# Mutating a nanobody against a Chitinophaga antibiotic biosynthesis monooxygenase

Target, antibiotic biosynthesis monooxygenase from Chitinophaga (possibly a single domain): MNVEKFVIAKLYIRPEATTEFRSALDTLAALTRKEPGCIAYTWYPEPGEAGAFTLIEHYRDQAGLKYHFAQPYLVDFVKKMEGWKTKDLKVYFLSASPDALQEDK

Starting nanobody, numbered sequentially along the chain: QVQLQESGGGLVQAGGSLRLSCVASGRNPGFDMMVWFRQAPGKERKFVAAITGDRPYYAESVKGRFTISRDNAKNTVHLQMNSLKPEDTAVYYCHSIDLDLGGQYWGKGTQVTVSS

Predicted complex (target, then binder):
Amino acid sequence: MNVEKFVIAKLYIRPEATTEFRSALDTLAALTRKEPGCIAYTWYPEPGEAGAFTLIEHYRDQAGLKYHFAQPYLVDFVKKMEGWKTKDLKVYFLSASPDALQEDK
Amino acid sequence: QVQLQESGGGLVQAGGSLRLSCVASGRNPGFDMMVWFRQAPGKERKFVAAITGDRPYYAESVKGRFTISRDNAKNTVHLQMNSLKPEDTAVYYCHSIDLDLGGQYWGKGTQVTVSS
Repeated sequence: MNVEKFVIAKLYIRPEATTEFRSALDTLAALTRKEPGCIAYTWYPEPGEAGAFTLIEHYRDQAGLKYHFAQPYLVDFVKKMEGWKTKDLKVYFLSASPDALQEDK
Repeated sequence: QVQLQESGGGLVQAGGSLRLSCVASGRNPGFDMMVWFRQAPGKERKFVAAITGDRPYYAESVKGRFTISRDNAKNTVHLQMNSLKPEDTAVYYCHSIDLDLGGQYWGKGTQVTVSS
């Protein structure tokens, strides 16, 4: 079964690191969107919460998701995040069913 | 969240070695991403090493001294730490991403203390 995969990441960034973080996230997003299994990769700052960001990732299937998590540029981003974050990321993994209207974390 | 279990920490003299292990209960043997972090007292937590598939990654400060490896038969990731220095003193945490189960997991940490 070809089940689409989503990832929602909540990121919390020190104010003085925000410019560098956004630049790095734009680079990661650009590279990720070129992956054959990536359908969408979008981030935005959270309204009303300084330094909080939401990243929404959408992959064609499990293989596309696994491909992304094996990429050197994702590991590079993980390394940099330790110096930018104020607290640990919250990450939610969701699968779309054929019914597509019901999502789980 | 499900917690990972670290082991292998302890007190060791400078120049010595330790081998850390991280075990994930009920997991597929092929961890999708496993990262070792460390945190010294009063310092920010820092990346130490990661393994994705069969490919290892290292922080510059540990390259050549530490080796990350995976034992798929035992669903375990190891961190071999050689030529230990006092600056390696920290609590070491393992963090994993399991894409088959769809989760991220953290261990509670294991103390490594390197005396001069």

All structures and binding outcomes here are computational estimates, and none has been measured.

## Asp100Ser and Gly103Ala

Is the nanobody predicted to bind better or worse after Asp100Ser and Gly103Ala in CDR3?

Result: Far worse. Asp100 forms a hydrogen bond with target Gln62 and a salt bridge with target Lys66, while Gly103 only grazes target Phe93. The candidate cannot be placed reliably on the target. Serine cannot make the salt bridge, a plausible cause, but the added methyl at 103 may also matter.

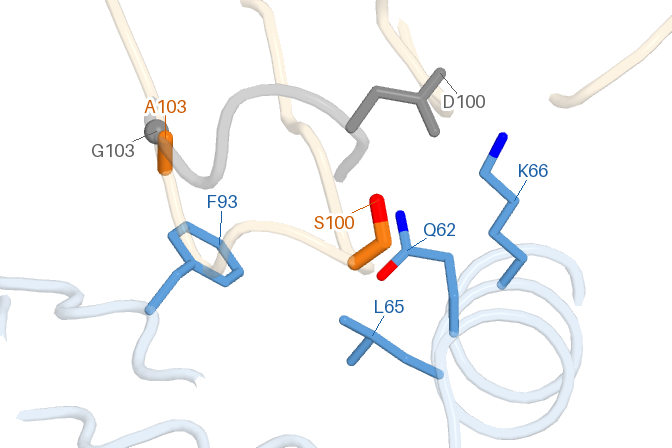
Asp100Ser and Gly103Ala near target Gln62, Lys66 and Phe93, with old side chains gray, new ones orange and target residues blue. The close-ups each come from a single predicted structure, whose polar contacts are dashed; the description keeps to bonds found in a majority of the models.

## Ile97Phe and Leu99Tyr

Does predicted binding go up, go down or stay flat after Ile97Phe and Leu99Tyr in CDR3?

Result: Down, sharply. Ile97 rests against target Phe69. Leu99 nestles among target Leu65, Lys66, Phe69 and Phe93, and its backbone hydrogen-bonds to target Gln62. With both aromatics present, no dependable binding mode emerges. The rings may crowd this patch, though neither can be blamed individually.

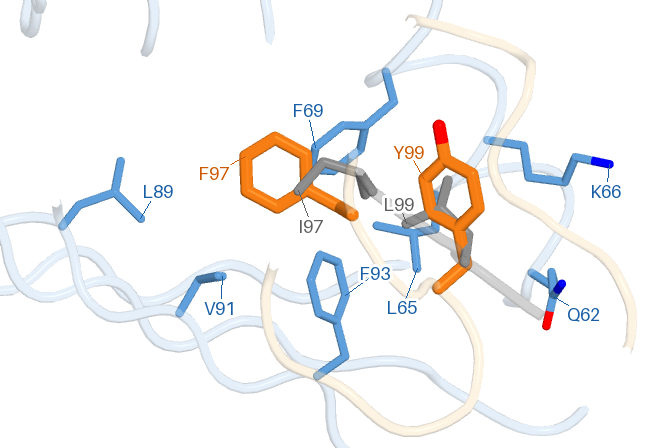
Ile97Phe and Leu99Tyr with target Leu65, Lys66, Phe69 and Phe93.

## Leu99Trp

What effect is Leu99Trp expected to have on affinity?

Result: Predicted affinity falls steeply. Tryptophan alone in place of Leu99 leaves the complex uncertain. It is hydrophobic, like leucine, but its rigid double ring probably needs more room than target Leu65, Lys66, Phe69 and Phe93 allow.

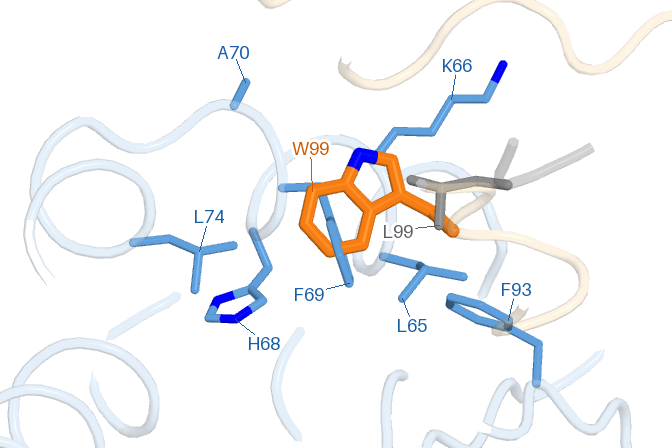
Leu99Trp with target Leu65, Lys66, Phe69 and Phe93.

## Asp32Tyr

Would Asp32Tyr in CDR1 leave the nanobody binding any differently from the parent sequence, the best design so far?

Result: Yes, much more weakly, by prediction. Asp32 joins the nanobody's Asp100 in pairing with target Lys66. Tyrosine removes that charge and adds bulk, and the candidate finds no convincing position on the target. The lysine may need both acidic partners.

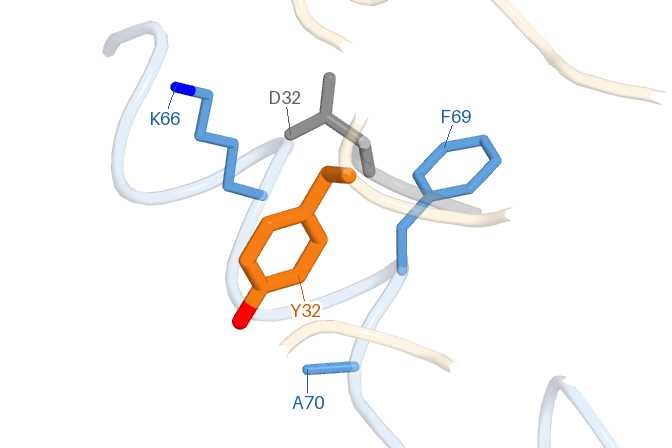
Asp32Tyr with target Lys66, Phe69 and Ala70.

## Gly102Thr

Should the nanobody bind better or worse after Gly102Thr in CDR3?

Result: Much worse, apparently. Gly102 makes only glancing contact with target Phe93, yet the threonine candidate has no trustworthy modelled complex. So faint a contact does not explain the loss. Threonine's branched side chain may fit poorly here or distort the loop.

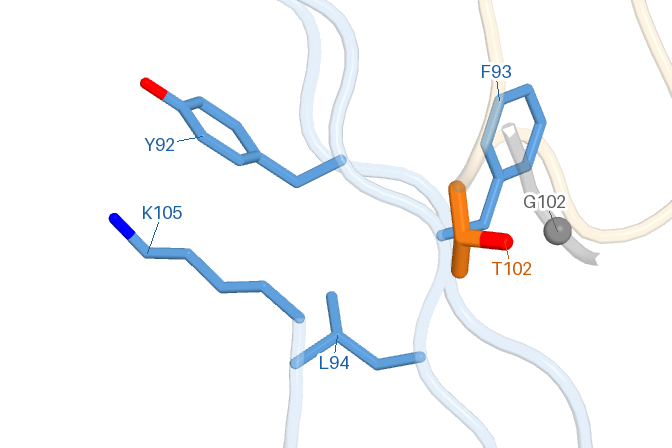
Gly102Thr with target Tyr92, Phe93 and Leu94.

## Ile97Pro

Is computed binding up, down or flat after Ile97Pro?

Result: Far down. Ile97 offers a sizeable hydrophobic surface to target Phe69, and with proline the binding mode is unresolved. Proline has less reach, restricts the backbone and lacks an amide hydrogen, so it could spoil both that contact and the base of CDR3.

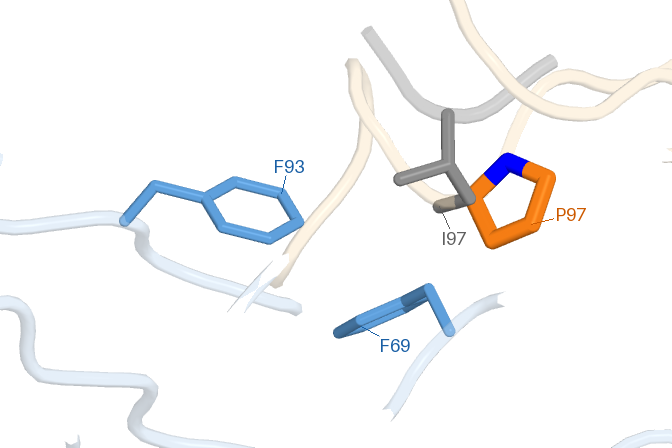
Ile97Pro with target Phe69 and Phe93.

## Met33Ile

How does Met33Ile in CDR1 affect predicted affinity?

Result: It decreases greatly. Met33 lies against target Phe69 and Leu74, whereas the isoleucine candidate cannot be positioned with confidence. Both residues are hydrophobic, so shape is the likely difference: methionine's long, flexible chain may reach where a shorter, branched one cannot.

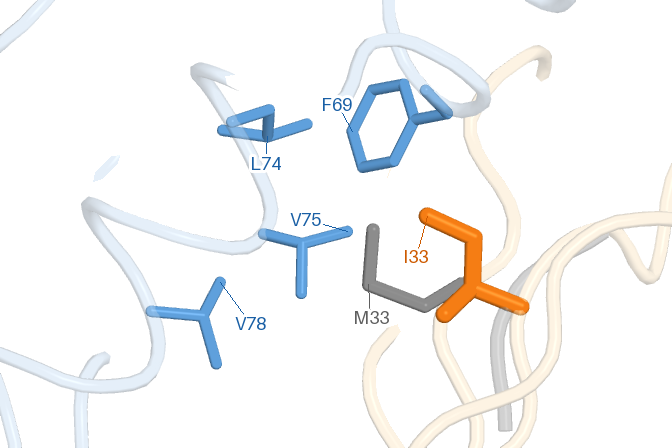
Met33Ile with target Phe69, Leu74, Val75 and Val78.

## Ala50Leu

Would Ala50Leu in CDR2 make the nanobody bind any differently from the parent sequence?

Result: Yes, it is expected to bind far more weakly. Ala50 just brushes target Val75, and leucine yields no reliable complex. A light contact need not mean spare room, and the larger side chain may push against the target helix or the nanobody's own residues.

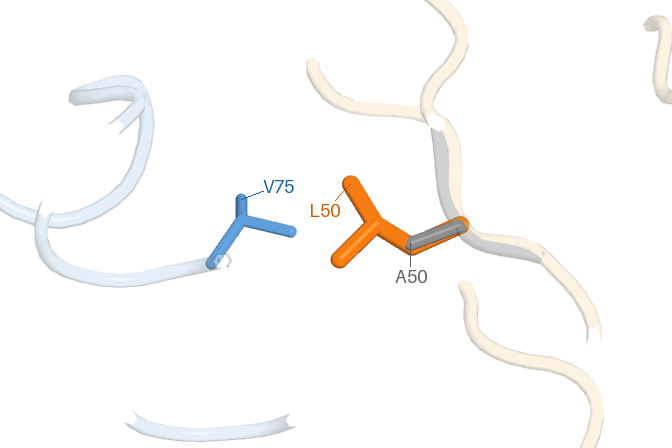
Ala50Leu with target Val75.

## Leu99Val

Is the nanobody predicted to bind better or worse after Leu99Val?

Result: Better. Valine keeps leucine's contacts with target Leu65, Lys66 and Phe69. It loses the one with target Phe93, and it now leans against target Gln62 without the backbone hydrogen bond. A compact side chain may let CDR3 sit more comfortably against the helix, which would also fit the poor showing of the aromatics here. This candidate becomes the parent sequence.

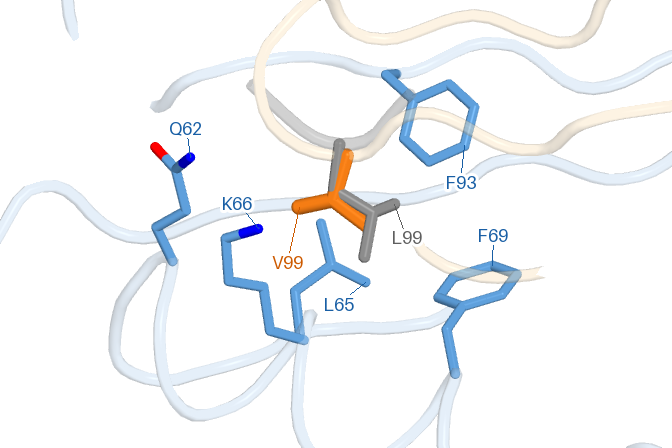
Leu99Val with target Gln62, Leu65, Lys66, Phe69 and Phe93.

## Thr52Asn

Does modelled binding go up, go down or stay flat after Thr52Asn in CDR2?

Result: Down, by a wide margin. In the current parent sequence, Thr52 touches target Ala70 and hydrogen-bonds to its backbone. With asparagine, the nanobody's placement is uncertain. An amide can also form hydrogen bonds, but it reaches farther and lacks threonine's methyl, so it probably fits this close contact poorly.

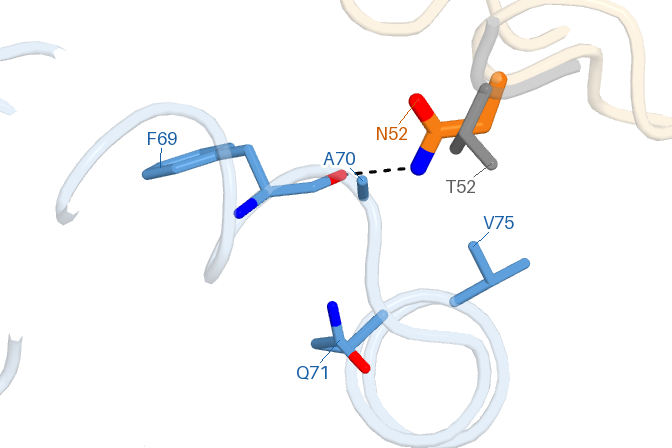
Thr52Asn with target Phe69, Ala70, Gln71 and Val75.

## Ile97Ala

What does Ile97Ala do to expected affinity?

Result: It causes a large drop. Trimming Ile97 to a methyl removes most of the surface that meets target Phe69, and no credible complex remains. Together with the proline and phenylalanine candidates, this suggests that the position needs an aliphatic side chain of about isoleucine's size.

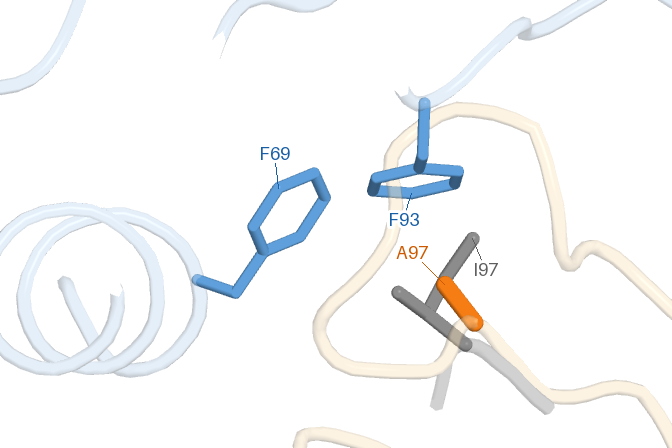
Ile97Ala with target Phe69 and Phe93.

## Gly53Ala

Would Gly53Ala in CDR2 leave the nanobody binding any differently from the parent sequence?

Result: Yes, more strongly, according to the prediction. Neither glycine nor alanine makes lasting contact with the target here, so contacts do not explain the gain. Alanine allows fewer backbone conformations and may steady the loop beside the nanobody's Thr52. Ala53 is carried forward with Val99.

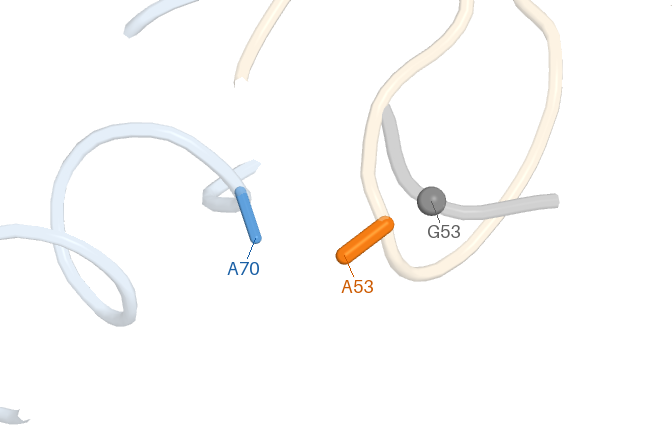
Gly53Ala with target Ala70.

## Gln104Glu

Should the nanobody bind better or worse after Gln104Glu in CDR3?

Result: Neither, it should be similar. Gln104 lies against target Val91 and hydrogen-bonds to the backbone of target Leu89. Glutamate keeps the Val91 contact and bonds to that valine's backbone instead. Trading one hydrogen bond for another with a similarly sized side chain seems an even exchange. The parent sequence keeps Gln104.

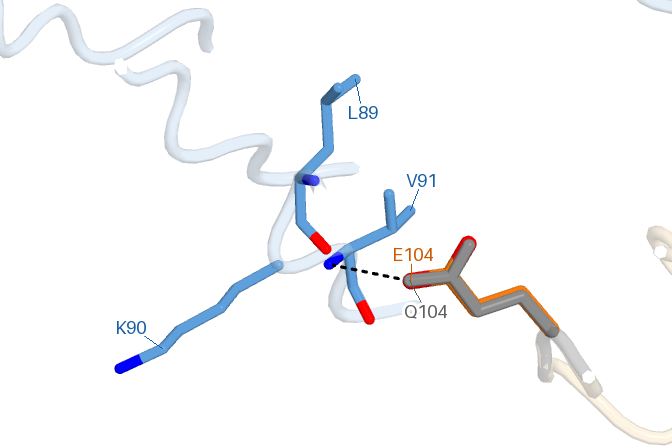
Gln104Glu with target Leu89, Lys90 and Val91.

## Met33Leu and Tyr57Ile

Is predicted binding up, down or flat after Met33Leu in CDR1 and Tyr57Ile in CDR2?

Result: Steeply down. Where Met33 sits firmly against target Phe69 and Leu74, leucine only skims target Phe69 and Val75. Ile57 still meets target Pro72 and Val75, as the tyrosine does. The looser fit at 33 echoes the Met33Ile result and is a likely contributor, but losing the ring at 57 could also be costly.

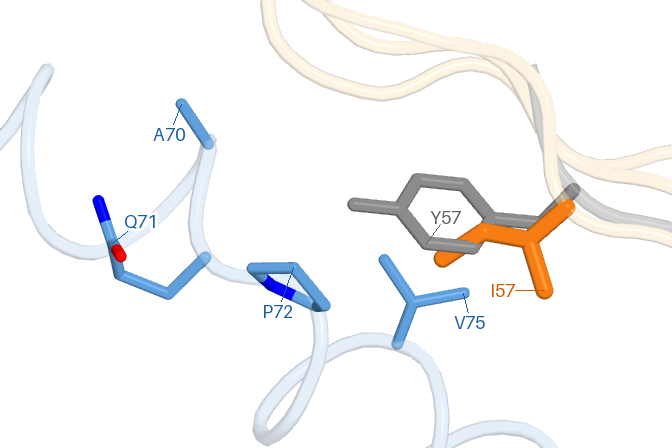
Tyr57Ile with target Ala70, Gln71, Pro72 and Val75.

## Asp100Pro

How is Asp100Pro expected to affect affinity?

Result: Predicted affinity decreases greatly, and the binding mode becomes unclear. Proline's side chain can replace neither the hydrogen bond to target Gln62 nor the salt bridge to target Lys66, and it may reshape CDR3. Both candidates lacking Asp100 fare badly, which suggests that its carboxylate matters.

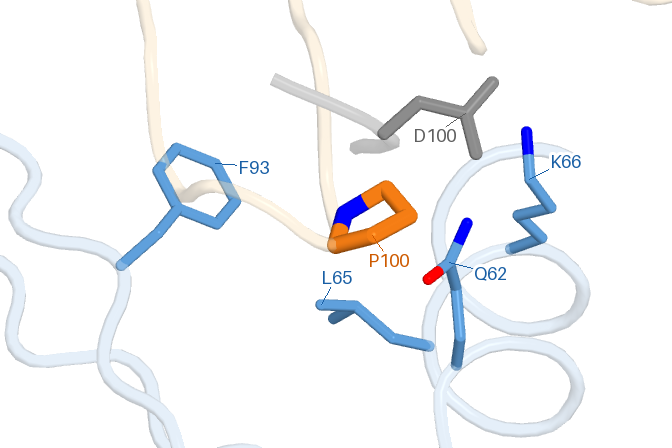
Asp100Pro with target Gln62, Leu65, Lys66 and Phe93.

## Tyr58Glu and Gly102Ala

Would Tyr58Glu in CDR2 and Gly102Ala in CDR3 make the nanobody bind any differently from the parent sequence?

Result: Yes, more strongly in the model. Tyr58 grazes target Lys79, while Glu58 has no persistent target partner. Ala102 turns glycine's faint touch on target Phe93 into a real hydrophobic contact. A methyl may fit where threonine, tried in the starting sequence, is too large or polar. The credit cannot be divided between the mutations, and both join the parent sequence.

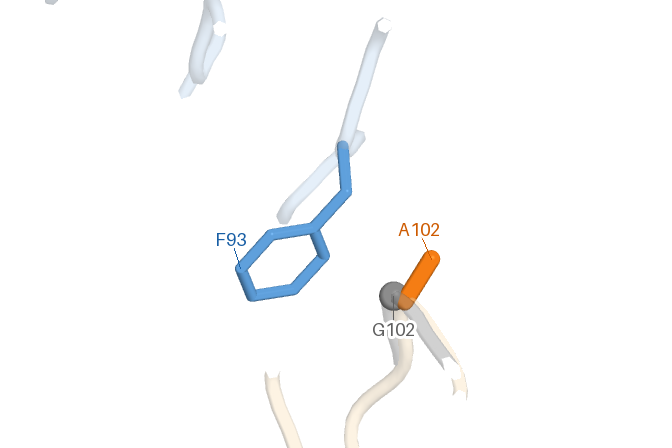
Gly102Ala with target Phe93.

## Tyr57Ala and Gln104Glu

Is the nanobody predicted to bind better or worse after Tyr57Ala and Gln104Glu?

Result: Far worse. In the parent sequence, Tyr57 covers target Pro72 and Val75, and Gln104 engages target Leu89 and Val91. The candidate has no well-defined place on the target. Because Gln104Glu alone makes little difference in an earlier parent sequence, the missing tyrosine ring is the likelier cause.

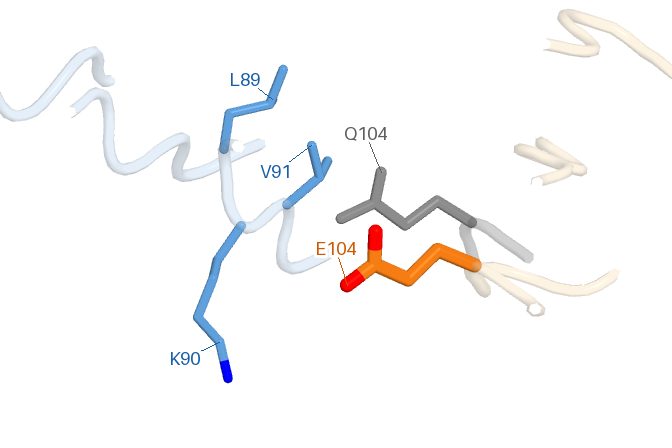
Gln104Glu with target Leu89, Lys90 and Val91.

## Tyr57Ser and Gly103Trp

Does computed binding go up, go down or stay flat after Tyr57Ser and Gly103Trp?

Result: Down, heavily, with no reliable complex. Serine is too small and polar to replace tyrosine's broad contact with target Pro72 and Val75. Tryptophan adds great bulk where Gly103 only brushes target Phe93. Either could be responsible, so the two effects cannot be separated.

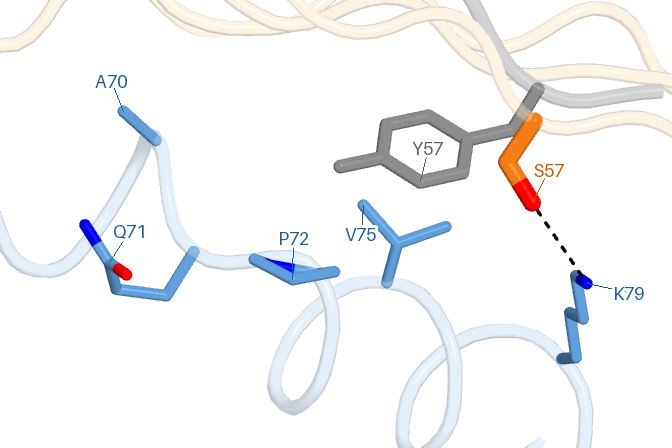
Tyr57Ser with target Pro72, Val75 and Lys79.

## The best design and what the target wants

Which design comes out on top?

The best carries Gly53Ala, Tyr58Glu, Leu99Val and Gly102Ala. It is predicted to bind far better than the starting nanobody, and its interface is modelled with confidence.

Final sequence: QVQLQESGGGLVQAGGSLRLSCVASGRNPGFDMMVWFRQAPGKERKFVAAITADRPYEAESVKGRFTISRDNAKNTVHLQMNSLKPEDTAVYYCHSIDVDLAGQYWGKGTQVTVSS

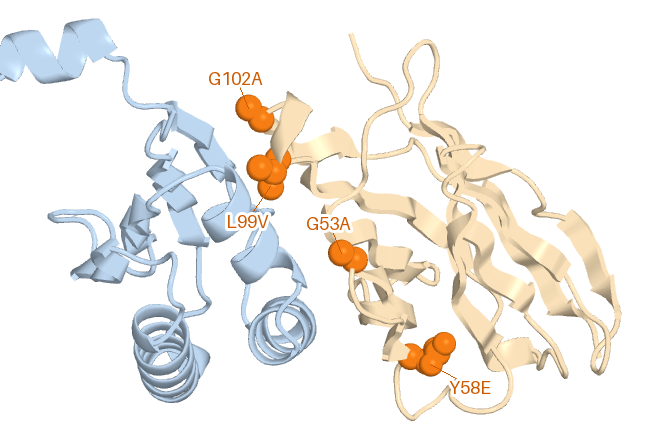
The final complex, with the target pale blue, the nanobody pale orange and the side chains that differ from the start as orange spheres.

What do the predictions favor in a binder for this target?

They favor closely fitted hydrophobic side chains around target Phe69: flexible methionine at nanobody position 33, isoleucine at 97 and compact valine at 99. Beside this patch, they favor the acidic Asp32 and Asp100 against target Lys66, with Asp100 also bonding to target Gln62.

In CDR2, they favor Thr52 against target Ala70, small alanines at 50 and 53, and probably the Tyr57 ring over target Pro72 and Val75, although that tyrosine is never changed alone. In CDR3, alanine at 102 appears to suit target Phe93, with the caveat that it arrives together with Glu58. Either glutamine or glutamate at 104 can hydrogen-bond to the target backbone around Leu89 and Val91.

The nanobody's framework also contributes modelled contacts, none of them tested by mutation. Phe37 meets target Glu82, Phe47 meets target Val75 and Lys79, and Arg45 forms salt bridges with target Glu82 and Asp88, despite the like charge of target Lys85 nearby.

The predictions argue against aromatics at nanobody position 99, leucine at 50, threonine at 102, branched replacements for Met33, shrinking Ile97, proline at 97 or 100, and removing either aspartate. Both candidates that replace Gly103 also fare badly, though each carries a second mutation. Overall, the predictions favor small adjustments that preserve the existing charge pairs and hydrophobic fit.